Mutational analysis of a minibinder against acyl carrier protein

The site on this eukaryotic acyl carrier protein posed a mixed chemical problem: its largely helical surface placed nonpolar side chains, which favor burial, among acidic ones, which are costly to remove from water. Variants of an 88-residue minibinder were compared against it. All structures and binding outcomes were computed predictions, not measurements.

Target sequence: MASALRGALLCHLRVPVALSRSNWDPLGSVARFMSSGHDDHLTKEEVIHRVLDVVKSFPKVDPSKVTPDVHFQKDLGLDSLDSVEIVMALEEEFKLEIPDKEADKIDSCNLAIEYIHNHPLAS

Starting binder sequence: SHRIERLFRRVMRLIEEQAENPKEVENILKREARKILREIKQTRDGKEREELIEELSALAEFAEELMGEDPERVLPLLERRIRRARQQ

A model of the two together, with the target as the first chain:
Amino acid sequence: MASALRGALLCHLRVPVALSRSNWDPLGSVARFMSSGHDDHLTKEEVIHRVLDVVKSFPKVDPSKVTPDVHFQKDLGLDSLDSVEIVMALEEEFKLEIPDKEADKIDSCNLAIEYIHNHPLAS
Amino acid sequence: SHRIERLFRRVMRLIEEQAENPKEVENILKREARKILREIKQTRDGKEREELIEELSALAEFAEELMGEDPERVLPLLERRIRRARQQ
């Protein structure tokens, strides 16, 4: 009967049932493992932490003034070359090449964090 | 020196062609600094590396001098730097 074939395929309909793999799924720990085992995009919190650490490591920078909002030149008293060096250090930290037009815009930790977090290849 | 003269002539041309405000002048200087810094990282010859460092230092000193100036005010400063570099 053609209905039998159709029934087999339609079991999937699946297949609201198919998604009963909730927390009761024996593979629940695997789901958590798989999530941590994938090369996921960086969380914003991780990007913030790593950006602040790079900036704090800069010789002229007072670490106590480094916040996620800090402006390199206005708040940290850095010159234009210092800001260039910070952006290049961030490229190295996250394995990125930042195009000139985007690098021109990055004059603060906030803007660096946003660019890096939204970048699909940041690692 | 000839490297520093060439640098400032290039910067002057870029500013004349592209900069309409102080931020665009700053961006041109930052892009040139990025180029020099990348060359320094790739250069192993000690003499070549020292020349690049001198070039970067001259650019950085000029950038501090002009802090936020309009393109029209920057060009005469560049002309003086070019003359000074040529005489060396």

Residues belong to the binder unless assigned to the target. Initially, helix 2 supplied most of the interface, with R34 lying against target V84, M88 and A103 and forming salt bridges to target D100 and D104. On helix 3, L56 and A60 met target L81. Each variant was made from, and compared with, the best design so far, termed the template.

When introduced into this binder, N27Y and K30F were predicted to impair binding severely. On helix 2, N27 had rested against target D104, and K30 against target S80 and V84. The variant could not be placed reliably on the target. Aromatic bulk or the lost positive charge may have been responsible, but the mutations were not separated.

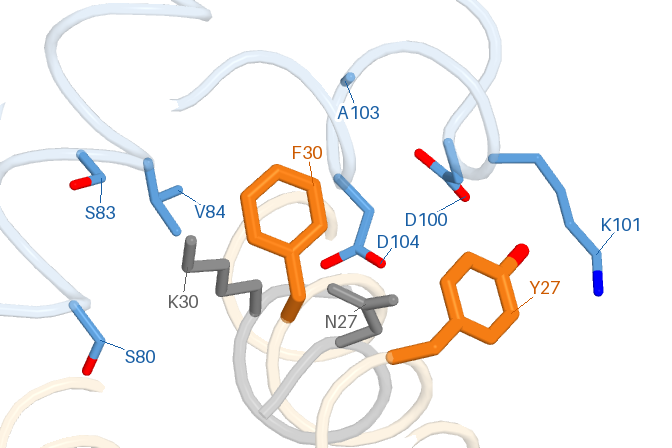
N27Y and K30F near target S80, V84 and D104, with old side chains gray, new ones orange and target residues blue. Throughout, dashed lines are the polar contacts of just the one model drawn; a bond that most other predictions lack is treated as absent in the text.

For the R31E variant, the prediction was much weaker binding. R31, on helix 2, had contacted target D100 and formed a salt bridge with target D104. No dependable binding geometry emerged with glutamate, plausibly because attraction to these aspartates became repulsion.

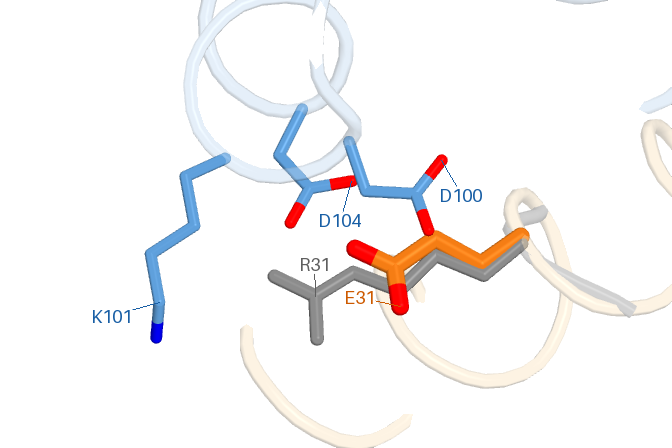
R31E laid onto the template's pose, beside target D100, K101 and D104.

There was reason to expect that K41R with M67K made binding stronger. K41, on helix 2, had paired with target E92; in a shifted pose, R41 paired with target E91, lay against target M88 and hydrogen-bonded to its backbone. Loop residue 67, previously without steady contact, now grazed target D79. Either arginine's broader charged group or the added lysine could have suited the acidic surface. Both mutations were carried forward.

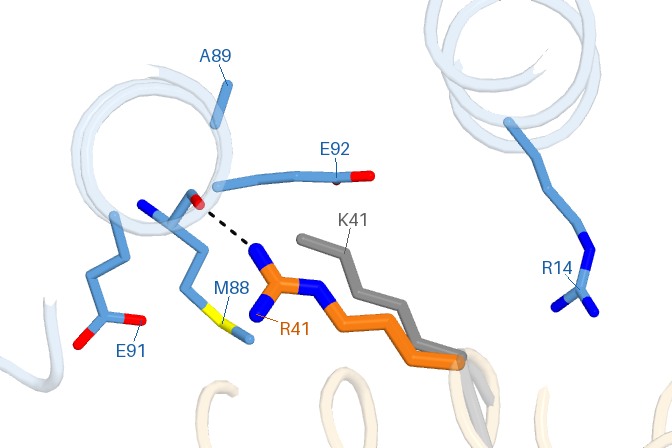
K41R near target M88, E91 and E92, with the old binder laid onto the new pose.

Introduced together, I4L and L66V improved predicted binding. Neither position, on helices 1 and 3 respectively, held a steady target contact before or after, so the effect was presumably indirect. As the pose shifted, K30 gained a hydrogen bond to target Q73, and E64 bonded to the side chain and backbone of target S80. E26 left that serine, and R34 lost its packing against target D100. This variant became the template.

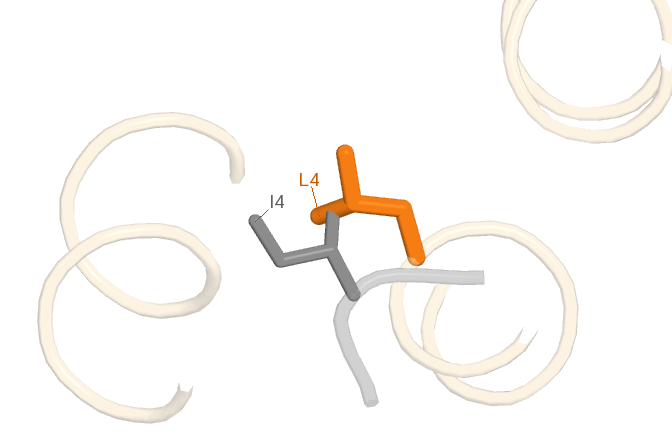
I4L, with no target residue close enough to be drawn.

The variant carrying R31D and R41Y was predicted to bind far worse. It removed the arginines that had paired with target D104 and E92, and its placement was uncertain. As with R31E, an acid facing the target's aspartates was a likely cause, although the tyrosine may have contributed.

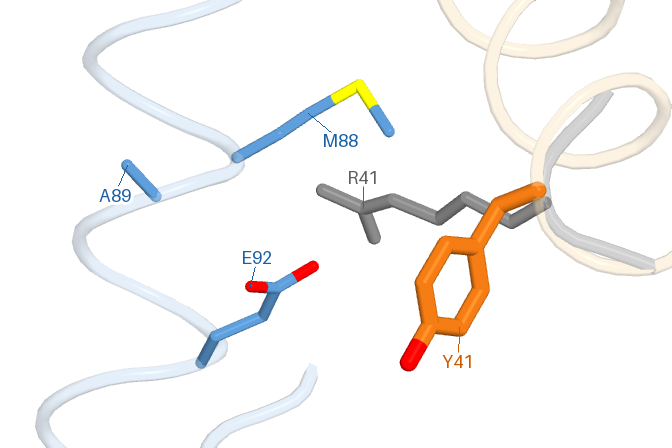
R41Y laid onto the template's pose, beside target M88, A89 and E92.

There were grounds to expect that A33M made binding much stronger. A33, on helix 2, had made no lasting target contact, whereas methionine reached target S80, L81 and V84. Its long, flexible side chain probably covered nonpolar surface beyond the reach of a methyl group. The mutation was retained in the template.

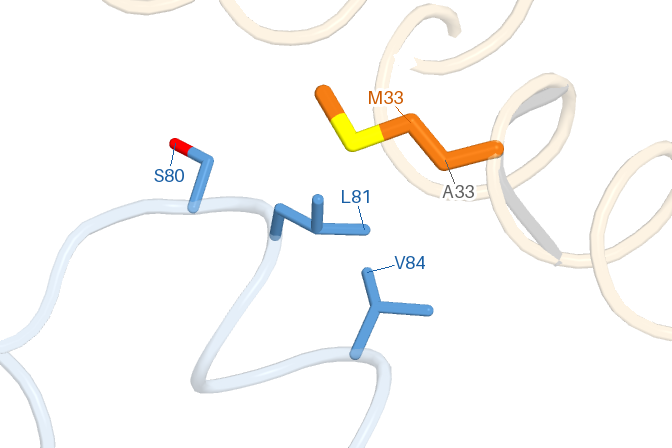
A33M near target S80, L81 and V84, with the old binder laid onto the new pose.

When added to this template, I40T and S57Y had essentially no effect on modelled binding and were not kept. Neither position 40 on helix 2 nor position 57 on helix 3 engaged the target steadily in either form, although R34 lost its salt bridge to target D104.

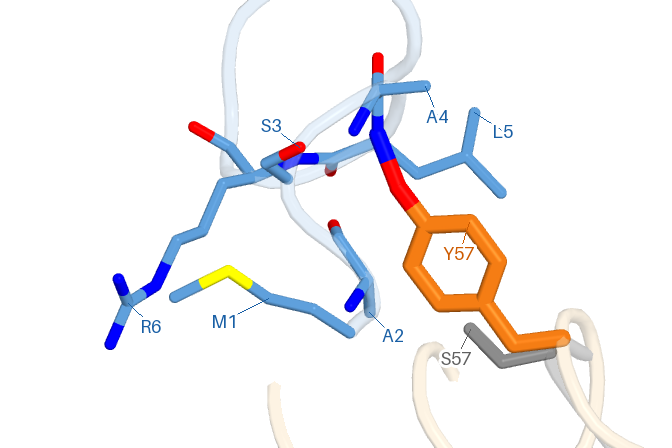
S57Y beside target residues M1 to R6.

With A60I, the computed result was far weaker binding. Isoleucine touched target L81 as alanine had, but M33 lost contact with that leucine, and E64 lost its packing against target D79 and its hydrogen bond to the target S80 backbone. The branched side chain apparently crowded a closely fitted region.

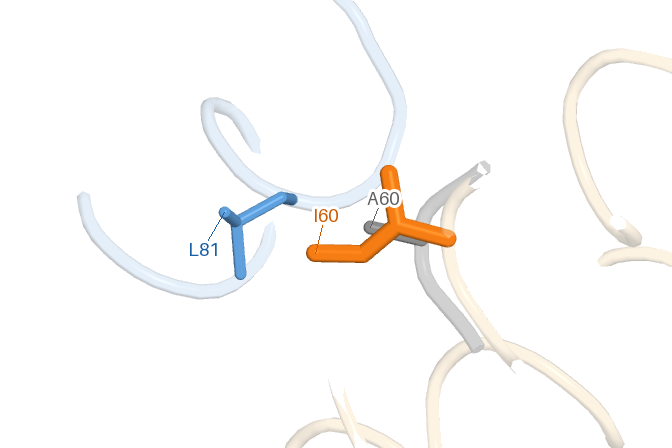
A60I beside target L81.

E26Q with R38E could be expected to make binding much weaker. Both helix 2 positions had been marginal, with E26 brushing target Q73 and R38 brushing target M88 and D100. Q26 instead grazed target S80, while E38 lay against target M88 near target E91, suggesting repulsion between the acids. R34 switched from target D104 to target E91, K30 exchanged target Q73 for the target D104 backbone, and M33 left target V84.

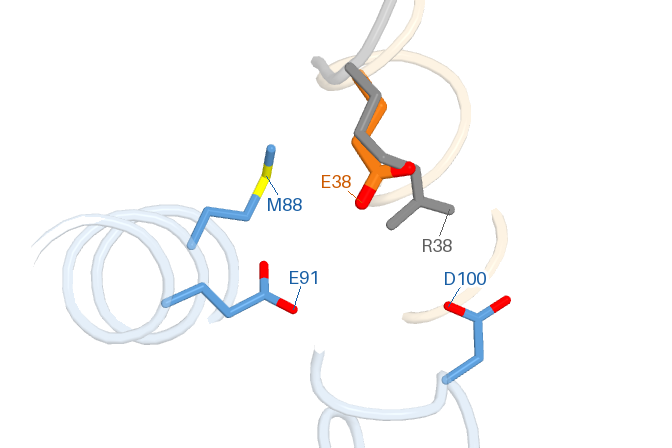
R38E with target M88, E91 and D100.

When combined in this binder, L37V and R38E greatly impaired predicted binding. Valine preserved the contact of helix 2 residue L37 with target M88, which E38 also met. The pose shifted, however, separating K30 from target Q73 and M33 from target V84. The preceding variant had shared both these losses and R38E, which cast suspicion on the charge reversal.

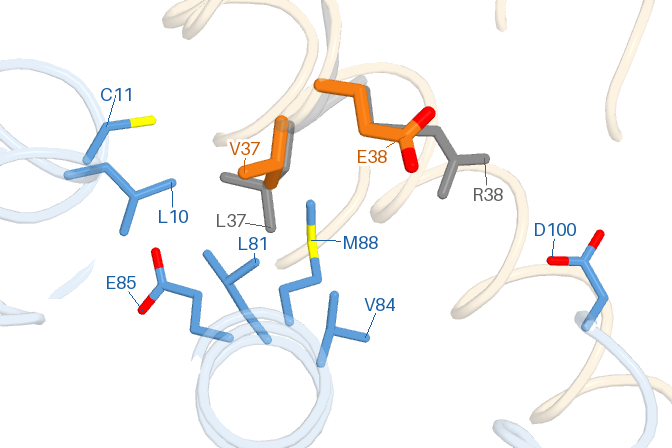
L37V and R38E near target V84, E85, M88 and D100.

As for S57W, the variant was predicted to bind about as well as the template. Where serine had lacked a steady partner, tryptophan reached target L9, and I53 gained contact with target L10. These nonpolar additions lay outside the main site, and the template was left unchanged.

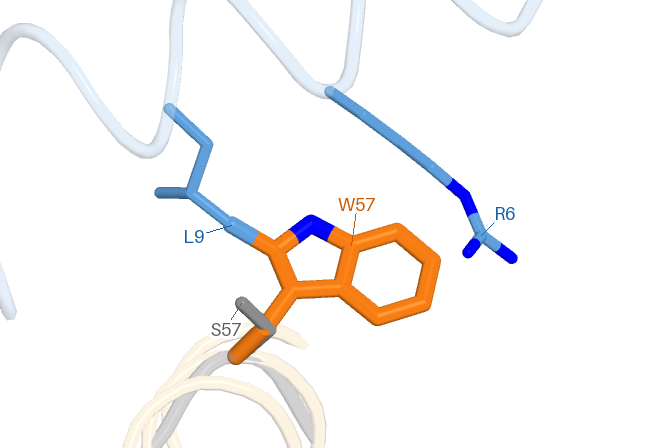
S57W near target R6 and L9, with the old binder laid onto the new pose.

There was reason to expect that I40V with R41M made binding neither stronger nor weaker. Position 40 remained disengaged. R41 had rested against target M88 and E92 and paired with the latter, whereas methionine only skimmed target M88, against which R38 now settled. The salt bridge at position 41 therefore seemed dispensable.

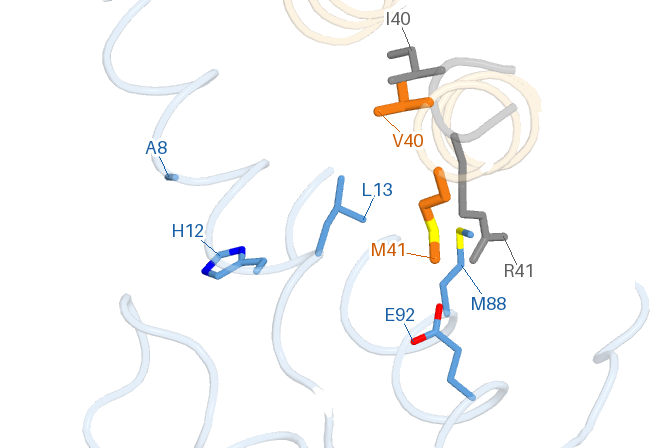
I40V and R41M near target H12, L13, M88 and E92.

Introduced alone, L37V had no appreciable effect on computed binding. The shorter side chain still reached target M88. This tolerance implicated R38E, alone or through its combination with valine, in the large loss predicted for that pair.

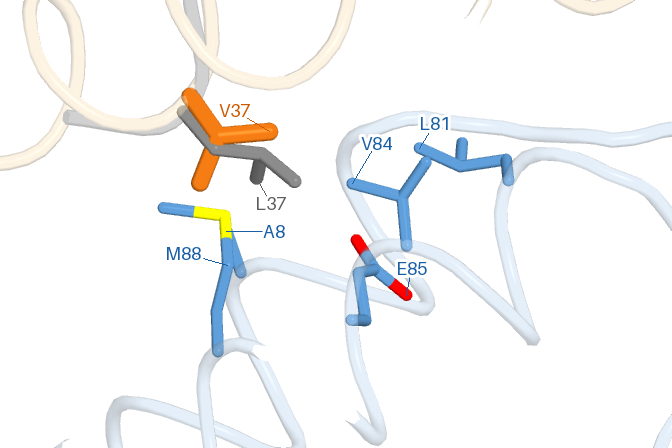
L37V with target L81, V84, E85 and M88.

For the variant with R31I and I53L, the prediction was weaker binding. I31 lay against target D100 and D104 but could not replace the arginine's salt bridge, and helix 3 position 53 had no steady contact in either form. M33 lost target V84 and R34 its pairing with target D104. New links, from K23 to target D107 and from R34 to target E91 and the target I98 backbone, apparently did not compensate. The result fitted a preference for positive charge at position 31, although R31I was not isolated.

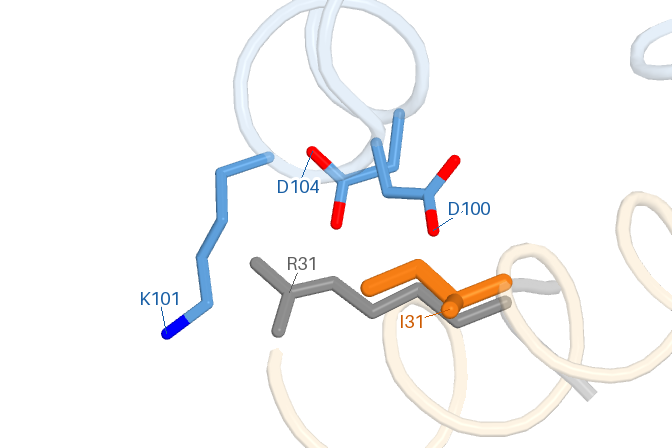
R31I beside target D100, K101 and D104.

N27H with A60Y was expected to make binding weaker. Histidine kept the asparagine's contact with target D104, while tyrosine retained target L81 and added packing and a hydrogen bond to target D79. Meanwhile K30, M33 and L56 lost contact with target Q73, V84 and L81, respectively. Bulk at position 60 may again have displaced neighboring contacts, but an effect of histidine could not be excluded.

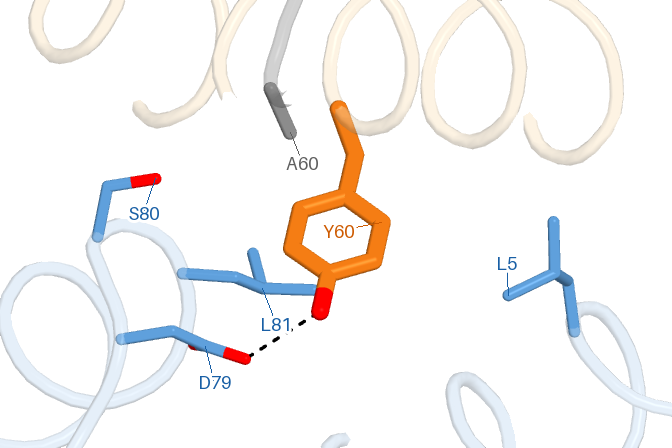
A60Y with target D79, S80 and L81.

When placed in the template, L37I and R41I left predicted binding about the same. I37 maintained contact with target M88, while I41 met target L13 in place of target M88 and E92. This agreed with the earlier tolerance of nonpolar replacements at both positions.

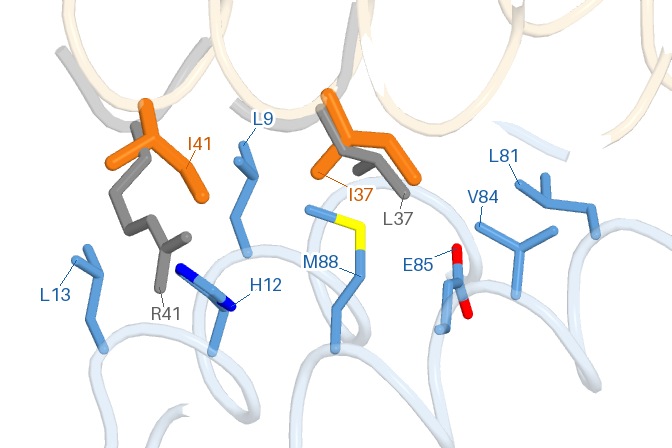
L37I and R41I near target L13, M88 and E92.

In the case of K67L, modelled binding was essentially unchanged. The loop lysine had only brushed target Q73, and leucine lightly touched target Q73 and S80, suggesting that charge mattered little at this peripheral position.

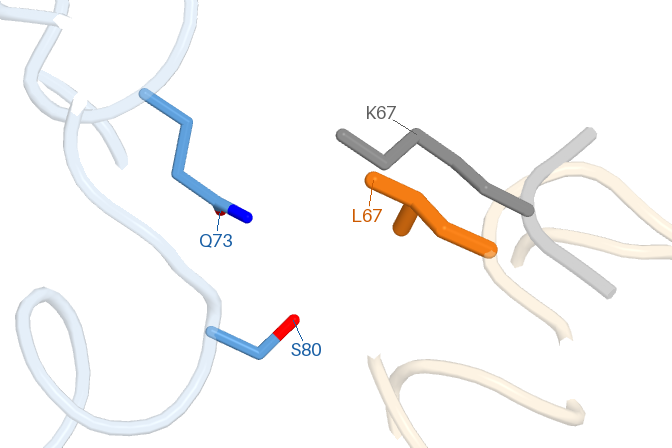
K67L beside target Q73 and S80.

The best design overall was the template carrying I4L, A33M, K41R, L66V and M67K. It was predicted to bind far better than the starting binder, and its interface was modelled with confidence.

Final binder sequence: SHRLERLFRRVMRLIEEQAENPKEVENILKREMRKILREIRQTRDGKEREELIEELSALAEFAEEVKGEDPERVLPLLERRIRRARQQ

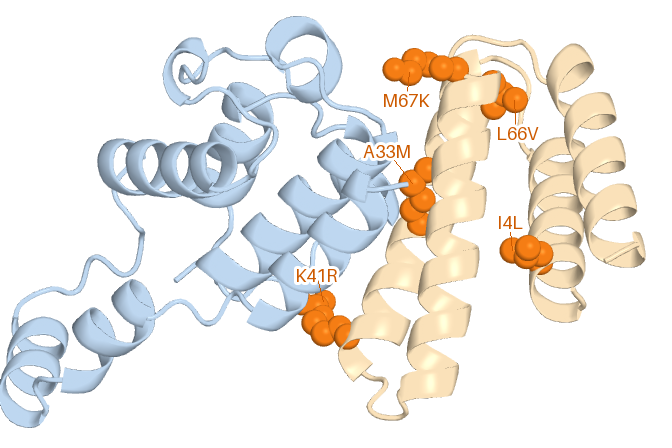
The final complex, with the target pale blue, the binder pale orange and side chains that differ from the start as orange spheres.

Overall, the predictions favored a binder that covered target L81, V84 and M88 with nonpolar groups and met target D100 and D104 with positive charge. On helix 2, this meant methionine at position 33, arginine at 31, and leucine, valine or isoleucine at 37. R34 spanned both regions but was never varied, and K30 hydrogen-bonded to target Q73 and S83. On helix 3, a small residue at 60 was preferred, alongside the unvaried L56 and E64, which met target L81 and S80, respectively. Positions 40, 41, 57 and 67 tolerated change. The predictions argued against acids at 31 and probably 38, against bulk at 60, and against aromatic residues at 27 and 30 together.